# Substitutions in a nanobody against nucleoid-associated protein KDB45_05370

The target is nucleoid-associated protein KDB45_05370, from Mycobacteriaceae.

Target sequence: MQPGTPPGDPGHLGTFGQQVPPQGIQDLQAALAKAAQMQQALVEAQRKIAETEATGQAGGGLVQATLNGNGQVVSVRIDPQVVDPNDVETLQDLVVGALQDAAQNMRETVKAILGPVAAASGRPLPES

Starting nanobody (the binder), numbered sequentially like the target: EVQLVESGGGLVQPGGSLRLSCAASGYTSSLKQMGWYRQAPGKGREFVAAIFRSDLTVYADSVKGRFTISRDNSKNTVYLQMNSLRAEDTAVYYCAAGSTGSSRYDYWGQGTQVTVSS

Computed backbone of the complex, before any changes:
């Protein structure tokens, strides 16, 4: 005789899902949902970075350079006032300076995009 | 390292003139440019003028034709001649210097006050 048979609840055999999960399953489901949330936030931040451009300046703005989030040089704009065949060194310095300023602005923008993600995950911000 | 010392600030009437000086000392051979920025009360720091090793000069639109940046033969002292001064030129003027062509300067002076007031 099987006296441990559950009392006659007809719905017991027909239950295909849980109406109220056990506490351990609810904790696991919450942890998985939080992990999925964190992963989604990281994917969105990476998408934002890839779409970002940063502009740098030299010579009071007479030379400007633009980088994208992939580190590619997108453009350089040079005002003709700084173009002198007898002074190529200054033009080279201005172009390099504008690119360096753009790279620093990109690092600051990336840090700002990653700040909320790092706070949500408890991870420190990347330095570069 | 480079140290920058500004001088020549003061009180002047509108339409008057002042000449600012910035003396650089230390490893000045590494400098590619020197310039002037200013900061009015409650505002951000604003570019005024810069001079490069080649003597190329650049100016903010707000000061073109009124201000002249120059350098002596030693290239360790930079001047800002300010003519036709206006009340809106009132600010602390900072000398700045950089070892690259970037507008992100490495060295700054402590500033000199210029006040244009009747």
């Amino acid at each position: 005789m099987q006296p441990g048979t559950p009392p006659g609840d007809p719905g017991h055999l027909g239950t295909f899902g849980q109406q109220v999960p056990p506490q351990g399953i609810q904790d696991l489901q919450a942890a998985l949902a939080k992990a999925a949330q964190m992963q989604q936030a990281l994917v969105e931040a990476q998408r934002k970075i890839a779409e970002t451009e940063a502009t740098g300046q030299a010579g009071g703005g007479l030379v400007q350079a633009t980088l994208n989030g992939n580190g590619q040089v997108v453009s350089v704009r040079i005002d003709p006032q700084v173009v002198d065949p007898n002074d190529v060194e200054t033009l080279q310095d201005l172009v390099v300076g504008a690119l360096q300023d753009a790279a620093q602005n990109m690092r600051e923008t990336v840090k700002a995009i990653l700040g909320p993600v790092a706070a949500a995950s408890g991870r420190p911000l990347p330095e570069s | 390292e480079v140290q920058l010392v500004e001088s020549g600030g003061g009180l002047v009437q509108p339409g008057g003139s002042l000449r600012l000086s910035c003396a650089a000392s230390g490893y000045t051979s590494s400098l590619k440019q020197m310039g002037w920025y200013r900061q009015a009360p409650g505002k951000g720091r604003e570019f005024v003028a810069a001079i490069f090793r080649s003597d190329l000069t650049v100016y903010a639109d707000s000061v073109k034709g009124r201000f002249t940046i120059s350098r002596d033969n030693s290239k360790n002292t930079v001047y800002l001649q300010m003519n036709s001064l206006r009340a809106e030129d009132t600010a602390v003027y900072y000398c700045a210097a950089g070892s690259t062509g970037s507008s992100r300067y490495d060295y700054w002076g402590q500033g000199t006050q210029v006040t244009v007031s009747s």

All structures and changes in binding described here come from prediction, not from measurement.

## Design 1: L56->M

With L56->M in the binder's CDR2, predicted affinity rises. Leucine lies against target V82, and methionine keeps that contact while also reaching target T90. Its longer, unbranched side chain probably lets it cover more of this helical surface while staying hydrophobic. This design becomes the parent sequence.

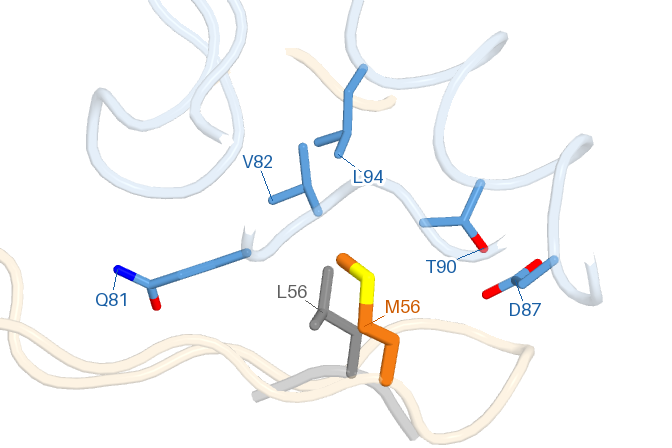
L56->M near target V82 and T90, with the old side chain in gray, the new one in orange and target residues in blue. Dashes in these pictures mark polar contacts in a single prediction; the text counts only contacts that most of the models share.

## Design 2: G101->L

G101->L, in CDR3, leaves predicted affinity about the same. Glycine only grazes target A58, G59, D93, L94 and G97. Leucine rests against target D93 and L94, and its backbone forms a hydrogen bond with that of target G59. Binder F52 also gains contact with G59. These additions look favorable, so the contacts do not explain the lack of benefit. The parent sequence keeps its glycine.

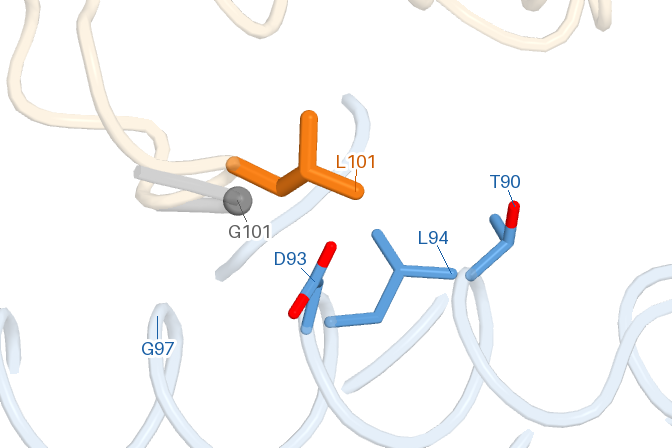
G101->L beside target T90, D93, L94 and G97.

## Design 3: G101->Q

At the same CDR3 position, G101->Q is predicted to impair binding. Glutamine meets target D93 and L94 as leucine does, but without the backbone hydrogen bond to target G59. Binder K32, in CDR1, loses both its packing and its salt bridge with D93. Binder V58 trades contact with G59 for contact with target Q81, to which the backbone of binder Y59 now hydrogen-bonds.

The likely cost is this rearrangement, particularly the broken charge pair. A polar amide may also be a poor neighbor for L94. Glutamine is not kept.

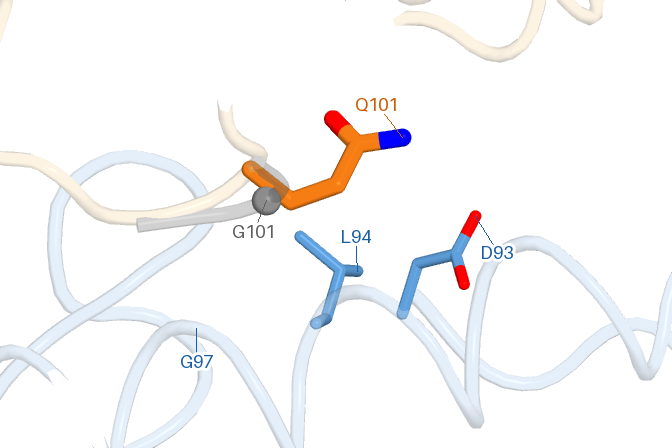
G101->Q with target D93, L94 and G97.

## Design 4: R104->G

Predicted affinity falls sharply with R104->G in CDR3. In the parent sequence, the arginine forms salt bridges with target D101 and E108, hydrogen-bonds to target N105 and lies along target Q104. Arginine suits this face of the helix because its long stem provides packing surface and its positive tip can engage several acceptors at once. Glycine offers neither, and the binder can no longer be placed reliably on the target. Arginine stays.

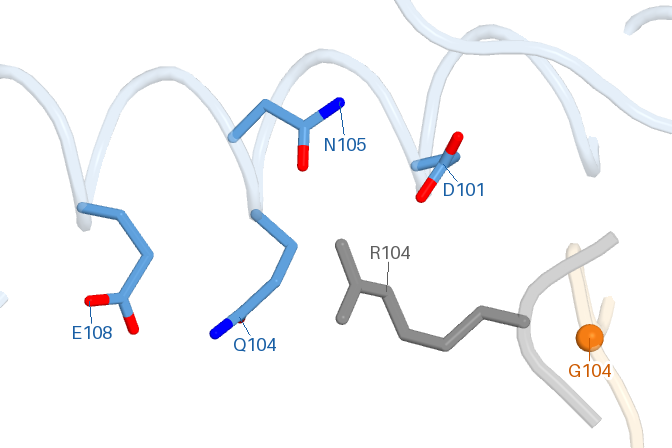
R104->G opposite target D101, Q104, N105 and E108.

## Design 5: S103->Y

The CDR3 substitution S103->Y is predicted to impair binding. Serine sits against target Q57 and pairs with it backbone to backbone, while its hydroxyl bonds to the backbone of target Q57 and A58. Tyrosine still touches Q57 and reaches target G60, hydrogen-bonding to the backbone there, but all of serine's hydrogen bonds disappear. The ring may be too large to let CDR3 lie close along the target strand. The parent sequence is unchanged.

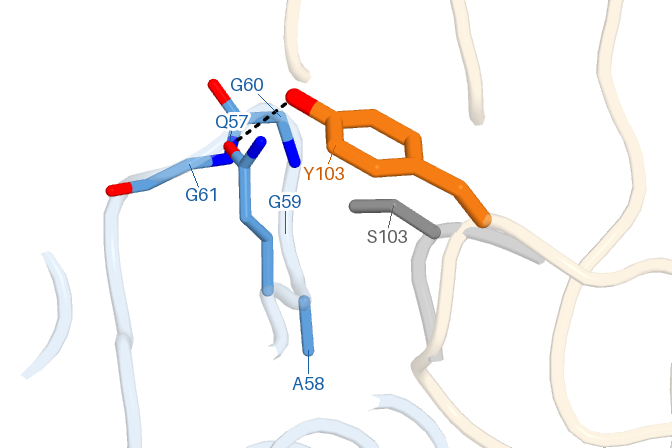
S103->Y along target Q57, A58, G59, G60 and G61.

## Design 6: D55->G

Predicted affinity holds roughly steady with D55->G in CDR2. Neither aspartate nor glycine makes a lasting contact with the target, which probably explains why removing a charge matters so little. Binder S54 and M56 on either side both engage the target, so lying within a binding loop does not by itself make a residue important. Aspartate is retained.

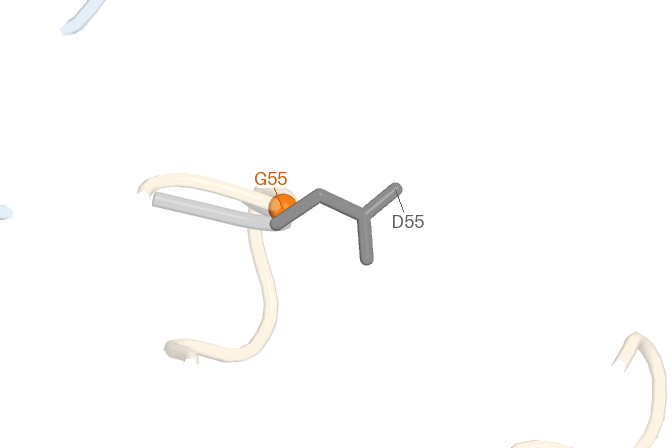
D55->G in the binder, with no target residue close enough to be drawn.

## Design 7: S102->T

S102->T, in CDR3, is predicted to impair binding severely. Serine lies against target G97, where the absence of a side chain allows a close approach to the helix. Threonine adds only a methyl group, yet the prediction no longer settles on a trustworthy bound arrangement. A plausible reading is that there is no room for a branch so near the backbone, although no dependable structure is available to show a clash. Serine stays.

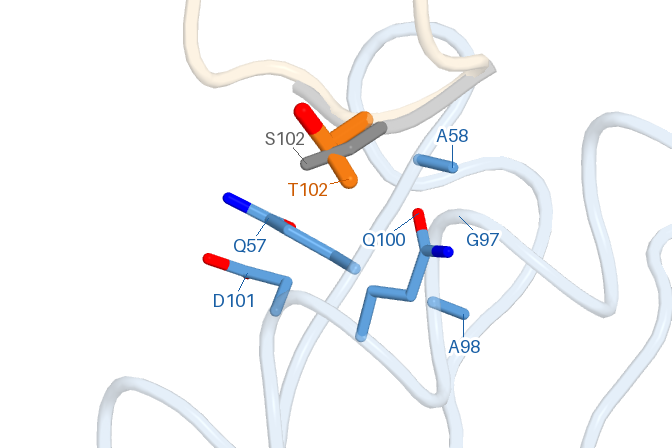
S102->T among target Q57, A58, G97, A98, Q100 and D101.

## Design 8: S103->L

With S103->L in CDR3, predicted affinity falls steeply, and how the binder would sit on the target becomes uncertain. Leucine has no side-chain group that could replace serine's hydrogen bonds to the backbone of target Q57 and A58. It is also bulkier, so lost polarity and crowding may both contribute. The substitution is dropped.

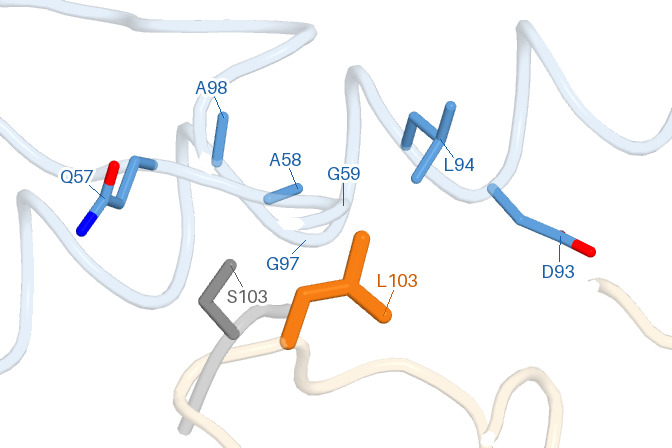
S103->L with target Q57, A58, G59, D93, L94, G97 and A98.

## Design 9: S103->A

Predicted affinity falls with S103->A, which removes just the hydroxyl from this CDR3 residue. Alanine preserves the packing and backbone pairing with target Q57, but the side-chain hydrogen bonds to the backbone of target Q57 and A58 are gone. Since no bulk is added, this comparison suggests that those bonds contribute in their own right. Small size alone is not enough, and the parent sequence keeps serine.

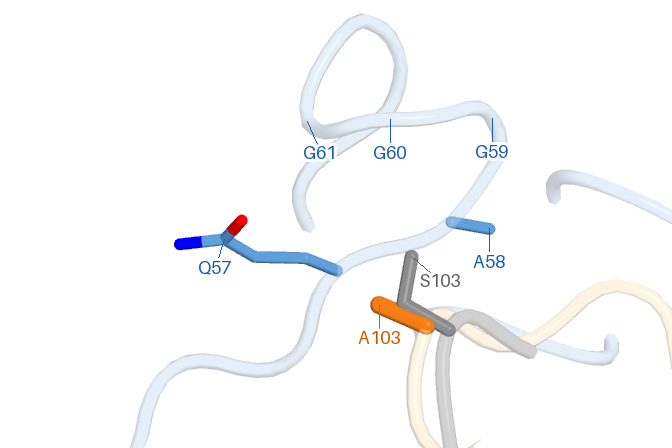
S103->A next to the target stretch from Q57 to G61.

## Design 10: R104->F

R104->F in CDR3 brings a large fall in predicted affinity, and no credible binding geometry emerges. Phenylalanine could in principle cover target Q104, but it cannot form arginine's salt bridges with target D101 and E108 or its hydrogen bond to target N105. Taken with the glycine result, this suggests that the site needs charge and hydrogen bonding, for which bulk is no replacement. Arginine remains.

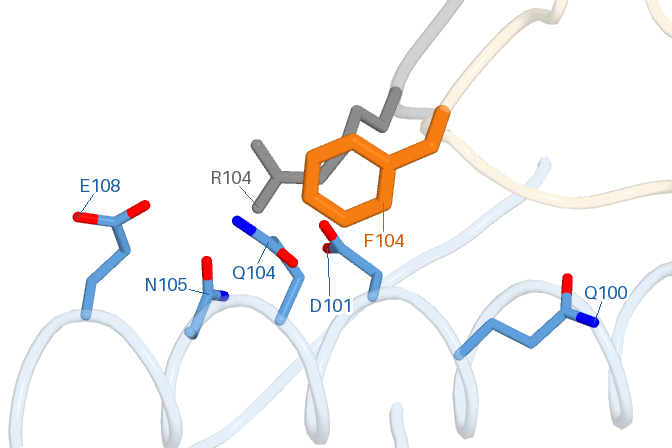
R104->F facing target Q100, D101, Q104, N105 and E108.

## Design 11: S103->D

S103->D, in CDR3, is predicted to improve binding. Aspartate retains the backbone pairing with target Q57, and its packing extends from Q57 to target A58 and G60. In place of serine's side-chain bonds to Q57 and A58, it hydrogen-bonds to the backbone of target G59, G60 and G61.

A glycine-rich loop leaves its backbone NH groups accessible, and a short side chain ending in a carboxylate is well shaped to accept hydrogen bonds from them. That fit probably accounts for the gain. The parent sequence now carries M56 and D103.

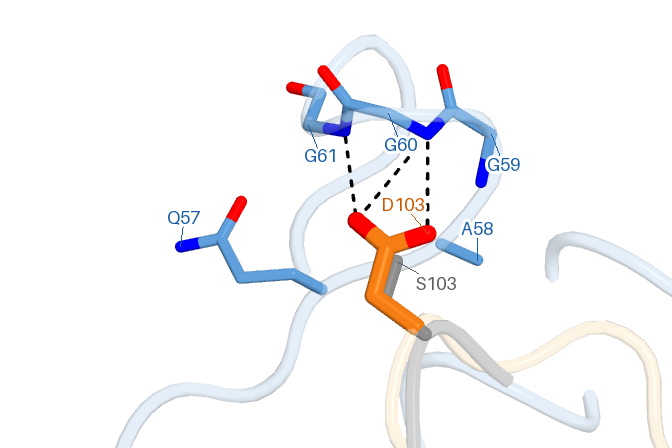
S103->D alongside target Q57, A58, G59, G60 and G61.

## Design 12: D103->T

Against the new parent sequence, D103->T in CDR3 makes predicted affinity fall sharply. Threonine keeps the backbone pairing with target Q57 and the packing against Q57 and A58. It also hydrogen-bonds to the backbone of Q57 and to target D101, but gives up the bonds to target G59, G60 and G61 and the packing against G60. Elsewhere, binder V58 loses contact with G59, while the backbone of binder Y59 gains a hydrogen bond to target Q81.

The new bonds apparently cannot make up for releasing the glycine loop, and threonine's branch may also fit poorly. Aspartate is kept.

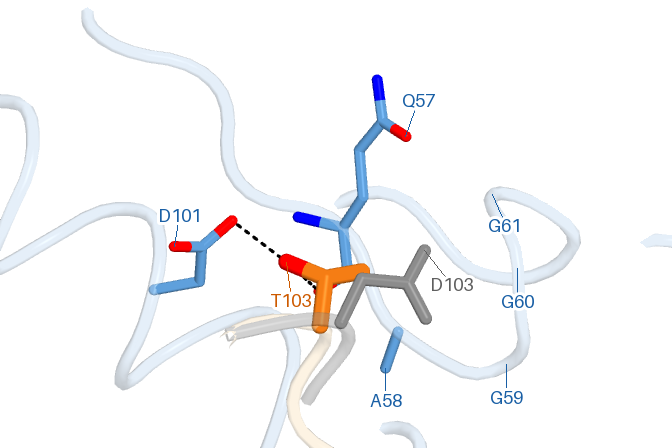
D103->T with target Q57 through G61 and target D101.

## Design 13: S102->G

S102->G in CDR3 has little effect on predicted affinity. Serine's contact with target G97 gives way to faint contacts with target Q57, A58, G97 and A98. Removing the side chain is thus tolerated, whereas enlarging it to threonine is not, which suggests that this position mainly needs to stay small. The parent sequence keeps serine.

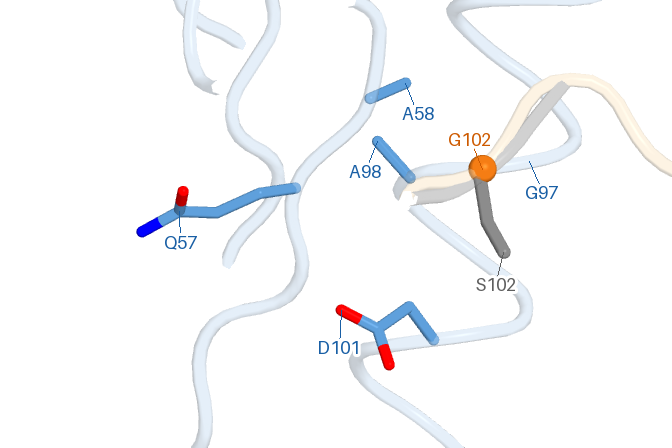
S102->G near target Q57, A58, G97, A98 and D101.

## Design 14: G101->L

In the parent sequence containing D103, the CDR3 substitution G101->L is predicted to improve binding. Leucine again replaces glycine's glancing contacts with packing against target D93 and L94 and a backbone-to-backbone hydrogen bond with target G59. Binder F52 gains contact with G59, while binder K32 loses its packing against D93 but keeps the salt bridge.

The same substitution is neutral in design 2, where binder residue 103 is serine. The gained contacts are alike, so they do not explain the difference. Perhaps D103 steadies the glycine loop enough for leucine's interactions to pay off. Leucine joins the parent sequence.

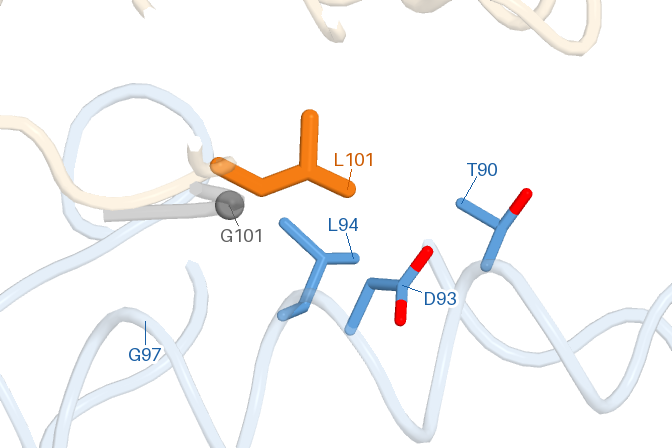
G101->L and the surrounding target residues T90, D93, L94 and G97.

## Design 15: L101->F

Predicted affinity falls with L101->F in CDR3. Phenylalanine still contacts target D93 and L94, but the backbone hydrogen bond to target G59 is lost. Binder K32 loses its salt bridge with D93 and binder F52 its contact with G59, while the backbone of binder Y59 gains a bond to target Q81. As with glutamine, filling this space comes at the expense of the K32 salt bridge, perhaps because the rigid ring shifts the neighboring loops. Leucine stays.

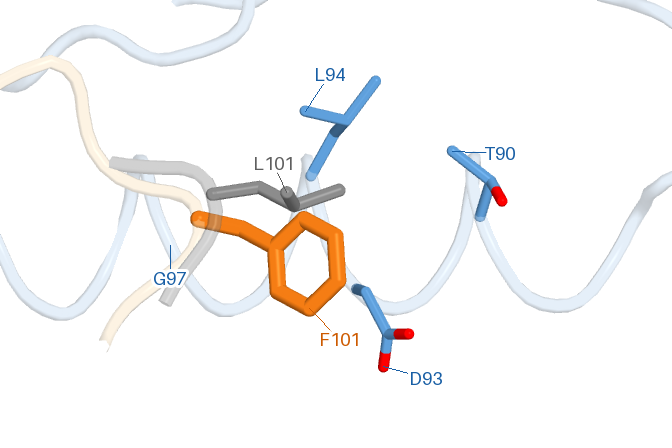
L101->F close to target T90, D93, L94 and G97.

## The resulting sequence

The best design overall is design 14, L56->M/G101->L/S103->D. Its predicted affinity is far higher than that of the starting nanobody, and its modelled interface is of moderate confidence.

Final sequence: EVQLVESGGGLVQPGGSLRLSCAASGYTSSLKQMGWYRQAPGKGREFVAAIFRSDMTVYADSVKGRFTISRDNSKNTVYLQMNSLRAEDTAVYYCAAGSTLSDRYDYWGQGTQVTVSS

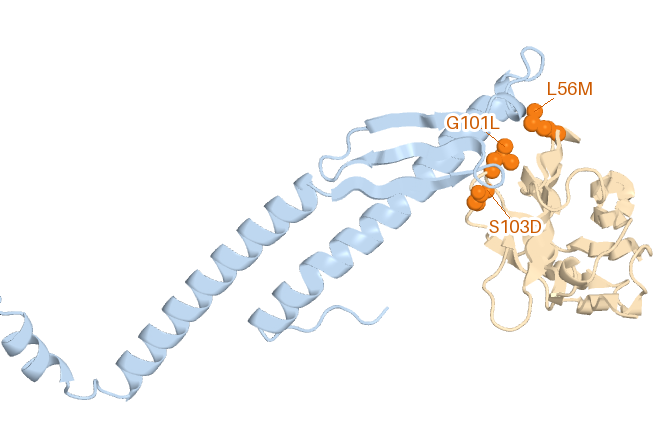
The whole final complex, with the target in pale blue, the binder in pale orange and the side chains that differ from the start as orange spheres.

## What this target wants from a binder

The predictions favor a CDR3 that joins the target's Q57 to G61 stretch to its neighboring helix. Binder position 104 is best served by arginine, facing target D101, Q104, N105 and E108. Position 103 prefers aspartate, which pairs with the backbone of target Q57 and accepts hydrogen bonds from the glycine loop, and serine is a workable alternative. Position 102 should be small, serine or glycine, against target G97. At position 101, leucine suits target D93 and L94, though its predicted benefit appears only alongside D103.

In CDR2, the predictions favor methionine over leucine at 56, spanning target V82 and T90, while position 55 tolerates glycine. Other binder residues support the modelled interface but are not tested by substitution. K32 pairs with target D93, S54 hydrogen-bonds to target D87 and T90, and the hydrophobic F47, F52 and V58 together cover target G59, G60, L62, T90 and L94.

The predictions argue against glycine or phenylalanine at binder position 104, threonine at 102, and alanine, threonine, leucine or tyrosine at 103. They also disfavor glutamine and phenylalanine at 101, both of which touch the target but cost the salt bridge between binder K32 and target D93.